The starting design was a 70-residue minibinder that laid two helices against a largely helical surface of phenylacetate-CoA oxygenase subunit PaaI.

Target sequence: MRDPIFDYILRLGDDALVLGQRLSAWCGHAPSLEVDLGLSSLALDLVGQATFWLELAAQNDPKGRDADTLAFHRDAHDFHNCLLVEQNNGDFAQTLARQFLFSNYQLLFLEALSTSAHKGLADIAEKSVRDVTHHVAFTRDWMIRLGDGACLSHQRLVKSLDYMYHFVDELFLMDEVDETLLPKGISISKAALRPEFDARIAAVLHEAGLTPPKTNRSVILGRKGHDSEHVAHLLHDMQIPPHDGRETHW

Starting binder: SKLNLYKKFYLHLLENMRRIIEYAKEYGGDYEELYEEAKEFKEQIKEQYKKFKENNGDDDDEEIEEEFEE

In silico complex, binder last:
């Protein structure tokens, strides 16, 4: 059964939860203590955002699930996250590229959503803008540092941007959930965000001594409600059966 | 017994901050700013976890706060 408002909210929570979990895997393993602290901070923000979204989604769930069930007791095919956030961490350049692209999108999206006619969405979006503004600043700083860095760091960043750009077009596509809610003033036009997104990305890349990836990329679309190897693996690490005593390896 | 996945997430972040704090304290100098940031962030983690526990019906859980006594 499709419920457009539930599906819409669930996507926002799933994006934040999946990305937050990806970033937390860096704890104790980042290339410097500064990066380790920074990625931990972003992870905390995103998991906090996911909690707010999933609590709101639970209020609208036709199956009556609570926020914990939505977060930790769903199969991978029930997750509605975009493909970008589920990509592997790789090296720091790859994580940075993923975060740079997603956070710049997310900031524009949340700013637009903060004026939604749906008060629950607008309130969470407004609260989250402060956090994501810091995420954008963090990624801009590190893009410049790696772009100006040693030849290997620069090359890894170029390769990572090329890879991650395959997942950008999906962020701006409007589907029937978006379109059903748009005339009600609930959702926002993601397609309308693309010009400003492109301009902001290009400005930071120029400052970092980089150029946007070339345009012969195929559009890669997310698997709405489909398993992926990445999400299934993440869910295994996050989910612990209530009684089995299996330890989580963070 | 049932494990709280959110508790594990917050504990993981708190343990990481403890590690960073001890390293920055030991090596001083250029790490002073990082030391202060990590201490502030540790308190943010505790506050978010406390709010999470309150919203989900658990009583205050002093166990997690005690594990991060300096």

On the binder's first helix, Phe9 sat against target Ser24, Ala43, Leu44 and Val47, Asn16 made hydrogen bonds around target Asp36, and Arg19 formed a salt bridge with that aspartate. The second helix ran past target Leu33, Leu37, Leu44 and Thr51.

Nothing was measured in a lab: the structures were computed, and each effect was judged by a prediction model's interface score. Every candidate was built from and compared with the best design so far, called the reference.

## Candidate 1

With methionine in place of Phe9, phenylalanine in place of Tyr10, arginine in place of Tyr23 and alanine in place of Asn56, the design scored far below the reference. Met9 reached target Gln21 and kept Val47 but lost Ser24, Ala43 and Leu44. Phe10 and Arg23 retained their predecessors' partners. Thinner packing may have contributed, though no change was isolated.

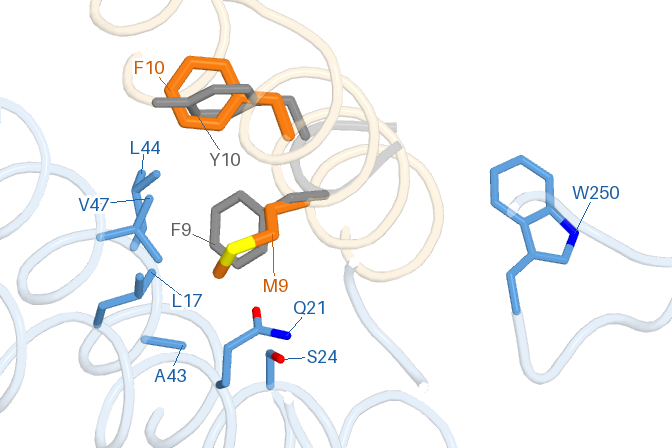
Met9 and Phe10 near target Gln21, Leu44 and Val47, with old side chains gray, new ones orange and target residues blue. Dashes in these pictures mark polar contacts in a single prediction; the description keeps to bonds found in a majority of the models.

## Candidate 2

Isoleucine in place of Leu5 left the score about level, and the reference stayed. The similarly sized side chain still touched target Phe72 but lost Ile240, whose backbone gained a hydrogen bond from binder Lys8.

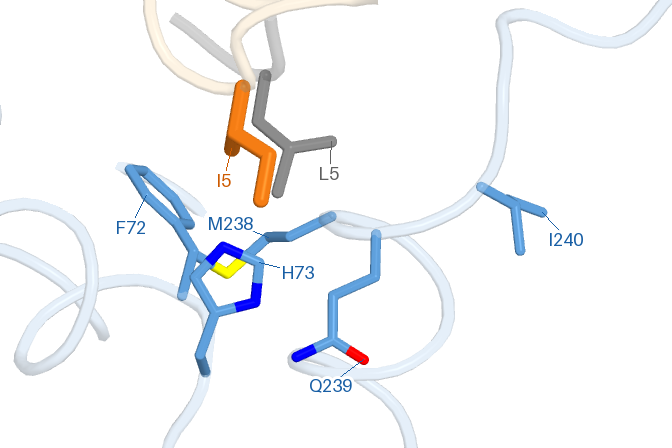
Isoleucine in place of Leu5, near target Phe72 and Ile240.

## Candidate 3

Tyrosine in place of Leu5, histidine in place of Phe9, phenylalanine in place of Tyr10 and threonine in place of Ile20 made a much poorer predicted binder. It could not be placed reliably, so its contacts are unknown. Histidine and threonine plausibly brought too much polarity to spots against target Val47 and Leu37, respectively.

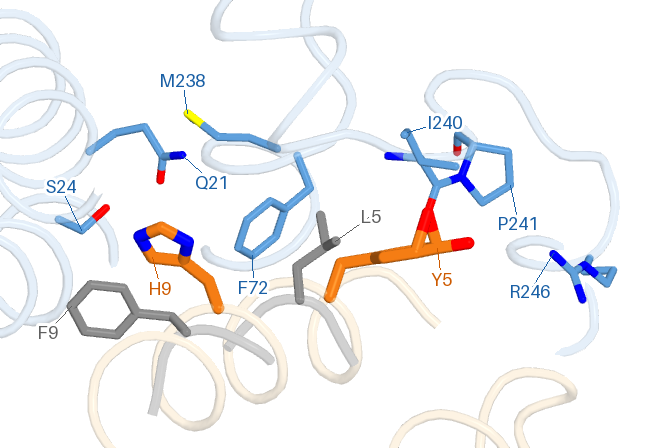
His9 and Tyr5 near target Ser24, Phe72 and Ile240.

## Candidate 4

With isoleucine in place of Phe41, the modelled interface improved. The second-helix ring had touched target Leu37, Ser40, Ser41 and Leu44, whereas isoleucine touched only Leu37 and Ser41. Extra contact at this position therefore cannot explain the gain; perhaps a smaller hydrophobic group let the helices settle more comfortably. This became the reference.

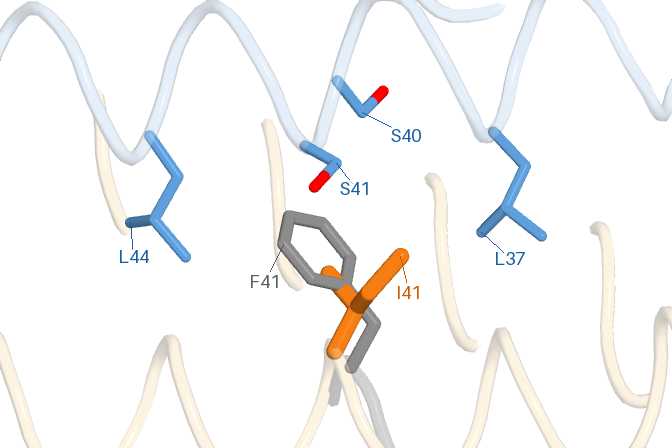
Isoleucine in place of Phe41, beside target Leu37, Ser40, Ser41 and Leu44.

## Candidate 5

Methionine in place of Leu5, leucine in place of Tyr6, tryptophan in place of Tyr10 and valine in place of Arg19 scored far lower, with no dependable pose. Valine could not reproduce Arg19's salt bridge to target Asp36, and tryptophan may have crowded target Leu44.

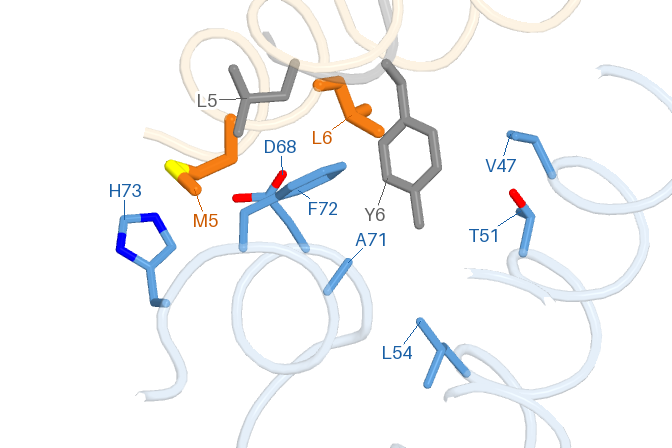
Leu6 and Met5 near target Val47, Asp68 and Phe72.

## Candidate 6

Given valine in place of Phe9, proline in place of Ala38, valine in place of Ile41 and glutamate in place of Gln48, the modelled interface deteriorated sharply. Its geometry was uncertain. Both valines shortened side chains that had packed on the target, and proline, lacking a backbone amide hydrogen, could have disrupted the second helix.

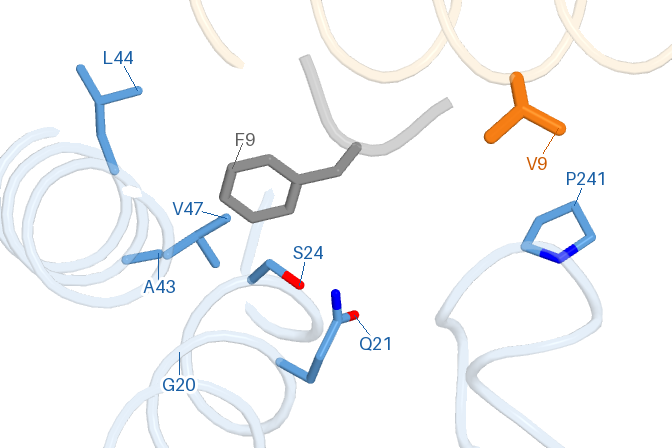
Valine in place of Phe9, laid onto the earlier pose near target Ala43, Leu44 and Val47.

## Candidate 7

Tyrosine in place of Phe9, tryptophan in place of Tyr23, valine in place of Leu34 and glutamate in place of Phe52 proved far inferior by the score. No convincing arrangement emerged. Burying a hydroxyl near target Leu44 and Val47 may have been costly, but the accompanying changes could equally be responsible.

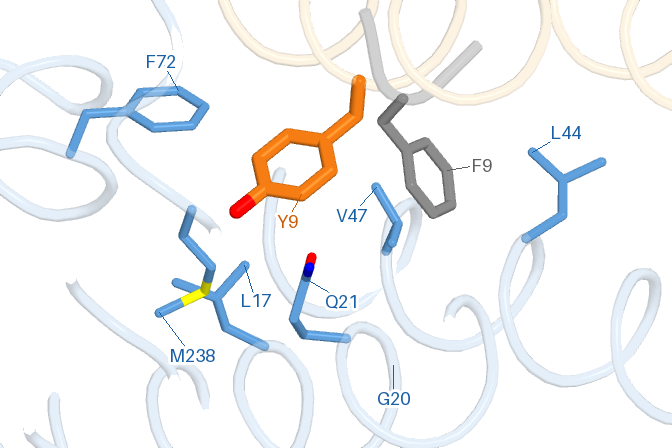
Tyrosine in place of Phe9, near target Gln21, Leu44 and Val47.

## Candidate 8

Aspartate in place of Asn4, valine in place of Tyr6, leucine in place of Ile41 and arginine in place of Asn55 gave a better predicted binder. Asn55 had only grazed target Glu55, but the longer, positive arginine formed a salt bridge with it, hydrogen-bonded to target Thr51 and packed against target Phe52. Leu41 regained target Ser40.

Meanwhile, Val6 kept only target Phe72, giving up Val47, Asp68 and Ala71, and Asp4 made no lasting contact. Arginine is an appealing explanation, but the credit belongs to the set, which was carried forward as the new reference.

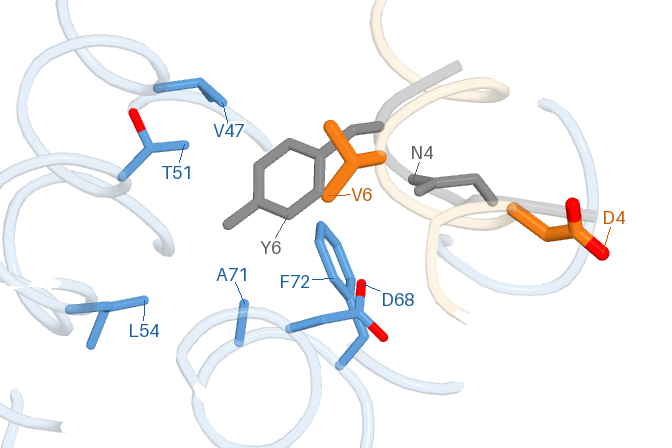
Val6 and Asp4, with target Val47, Asp68, Ala71 and Phe72.

## Candidate 9

The modelled interaction got much weaker with glutamate in place of Leu13, phenylalanine in place of Leu34, valine in place of Phe52 and tyrosine in place of Arg55. Glu13 hydrogen-bonded to target Ser24 but lost Leu44, putting charge where a hydrophobic group had been. Val52 lost target Thr51, and Tyr55 merely rested against target Glu55. These losses probably outweighed Phe34's added contact with target Glu34.

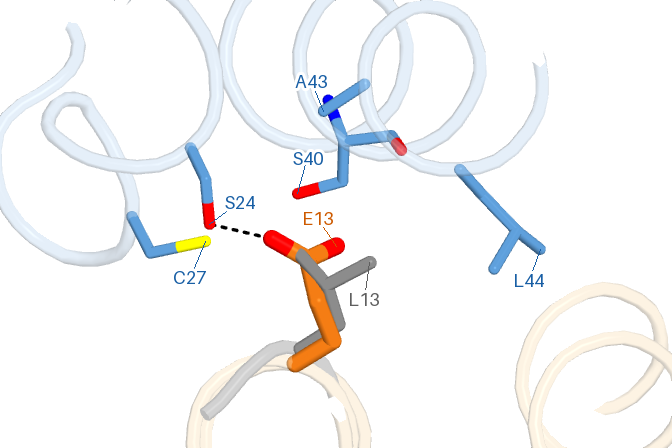
Glutamate in place of Leu13, near target Ser24, Ser40 and Leu44.

## Candidate 10

Arginine in place of Glu15 scored about the same, so the reference stood. Neither side chain steadily touched the target, which probably explains why reversing this first-helix charge mattered so little.

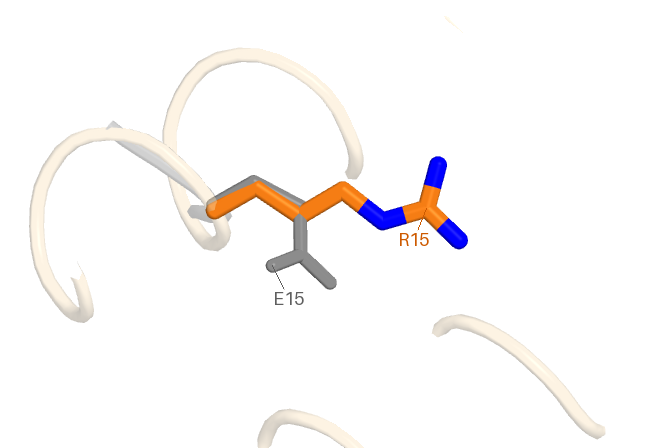
Arginine in place of Glu15, with no target residue close enough to draw.

## Candidate 11

With asparagine in place of Asp59, the modelled interface was essentially unaffected. This loop position had no stable target partner before or after losing its charge, and the change was not kept.

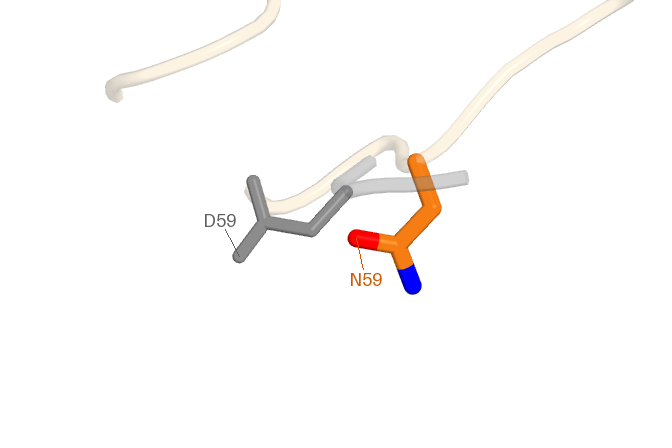
Asparagine in place of Asp59, with no target residue near enough to show.

## Candidate 12

Alanine in place of Val6, phenylalanine in place of Tyr31, proline in place of Glu37 and valine in place of Ile45 scored below the reference. Ala6 and Val45 kept target Phe72 and Leu44, respectively, and Phe31 settled against target Leu33. However, Pro37 only brushed target Leu37, and binder Asn56 lost its hydrogen bond to target Glu55. Proline may have distorted the second helix.

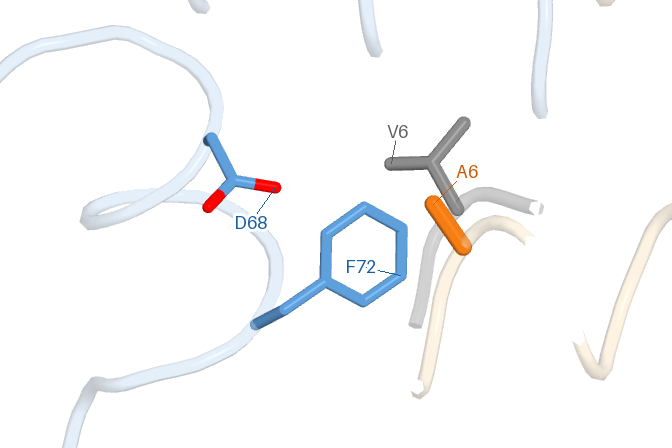
Alanine in place of Val6, near target Asp68 and Phe72.

## Candidate 13

Phenylalanine in place of Leu13, aspartate in place of Glu37, serine in place of Ala38 and valine in place of Ile45 produced a far poorer predicted binder, without a trustworthy pose. The ring may have been too bulky for leucine's spot against target Ser40 and Leu44, and the other replacements all favor helices less than the originals.

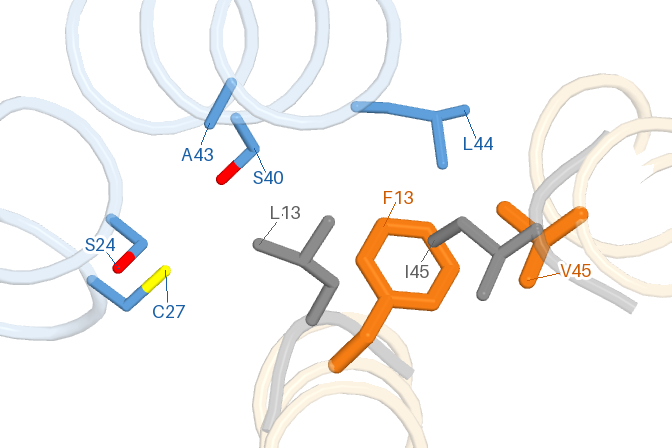
Phe13 and Val45, laid onto the earlier pose near target Ser40 and Leu44.

## Candidate 14

Methionine in place of Phe9, tyrosine in place of Phe52, histidine in place of Asn56 and leucine in place of Glu69 roughly tied with the reference, which remained. Met9 traded target Ser24 and Ala43 for Gly20 and Gln21 while keeping Val47. Tyr52 still touched target Thr51, His56 preserved the hydrogen bond to target Glu55, and Leu69 stayed out of contact. Methionine was tolerated here, which cautions against blaming it alone for candidate 1.

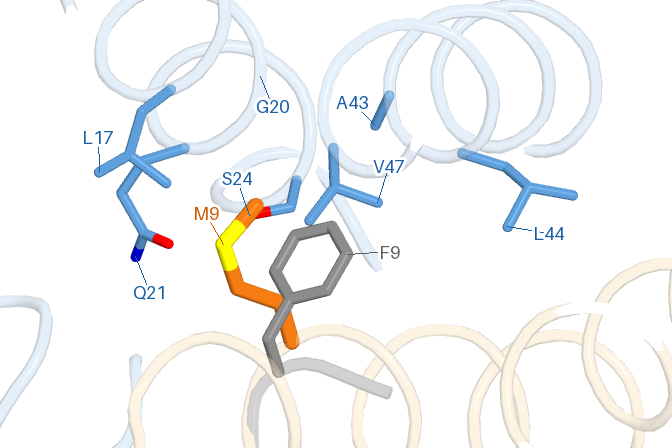
Methionine in place of Phe9, near target Gly20, Gln21 and Val47.

## Candidate 15

Arginine in place of Asn16 made the modelled interaction much weaker and left the pose unresolved. Asparagine had packed against target Cys27 and hydrogen-bonded to Asp36, Ser40 and the Gly28 backbone. Its compact amide both donates and accepts hydrogen bonds. Arginine was probably too long for this niche, despite the nearby negative charge.

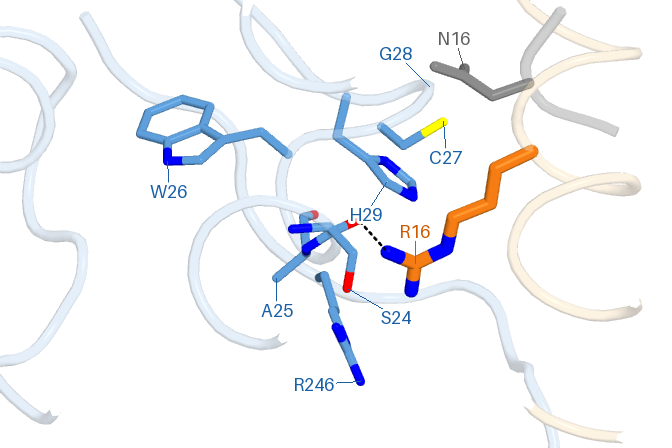
Arginine in place of Asn16, near target Ser24, Cys27 and Gly28.

## Candidate 16

Tyrosine in place of His12, glutamine in place of Tyr31, tyrosine in place of Ile45 and phenylalanine in place of Gln48 scored well below the reference, with no credible placement. His12 and Gln48 had hydrogen-bonded to the target backbone at Ser24 and Gly48, respectively. The larger rings may have broken those bonds and crowded target Leu44.

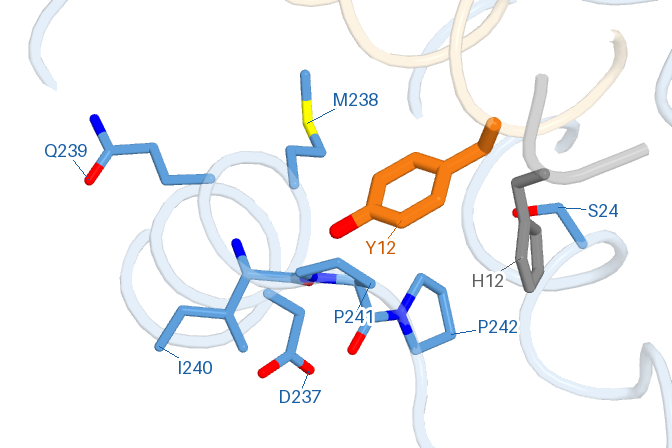
Tyrosine in place of His12, laid onto the earlier pose near target Ser24 and Ile240.

## Candidate 17

With glutamate in place of Lys8, isoleucine in place of Met17, isoleucine in place of Arg19 and leucine in place of Ile20, the modelled interface deteriorated greatly. Glu8 made no steady contact, Ile17 scarcely reached target Leu37, and the salt bridge to target Asp36 vanished. Binder His12 and Asn16 also lost hydrogen bonds to target Ser24 and Ser40, respectively. Leu20's added contact with target Leu33 apparently could not compensate.

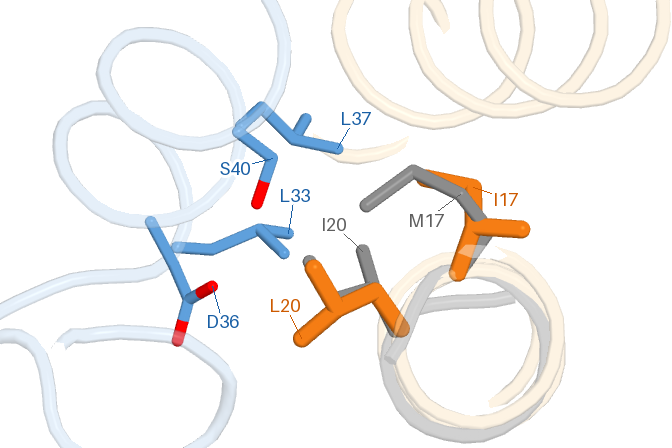
Leu20 and Ile17 near target Leu33, Asp36 and Leu37.

## The overall best design

Candidate 8 finished on top, scoring above the start with a confidently predicted interface. It differed from the starting binder at Asp4, Val6, Leu41 and Arg55.

Final binder: SKLDLVKKFYLHLLENMRRIIEYAKEYGGDYEELYEEAKELKEQIKEQYKKFKERNGDDDDEEIEEEFEE

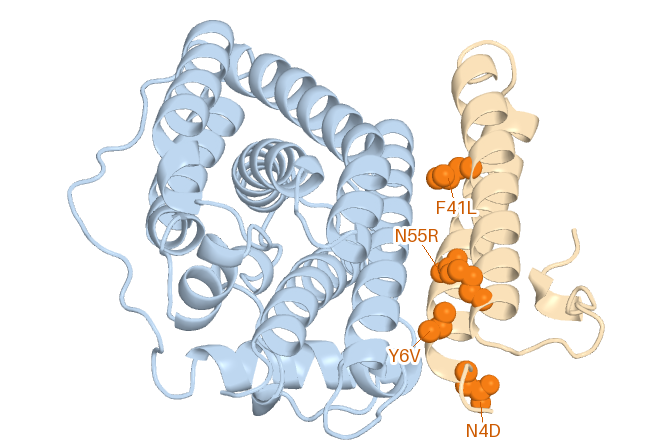
The final complex, with the target pale blue, the binder pale orange and side chains that differ from the start as orange spheres.

The predictions favor hydrophobic cover for target Leu33, Leu37, Leu44 and Val47, supplied by binder Phe9, Tyr10, Leu13, Met17, Ile20, Tyr23, Leu34 and Ile45. At binder position 41 they favor a medium aliphatic side chain, isoleucine or leucine, over phenylalanine. Modest hydrophobic residues at positions 5 and 6 sufficed against target Phe72.

They also favor well-fitted polar partners: binder Asn16 above all, with His12 at the target Ser24 backbone, Gln48 at the target Gly48 backbone, Arg19 opposite target Asp36, and Arg55 with a hydrogen-bonding residue at position 56 opposite target Glu55. Binder positions 15 and 59 tolerated changes of charge.

The clearest thing to avoid is a long side chain such as arginine at position 16. More tentatively, since these came in groups, the predictions disfavor polar or small residues at position 9, charge or bulk at 13, loss of either arginine salt bridge, and proline within the second helix.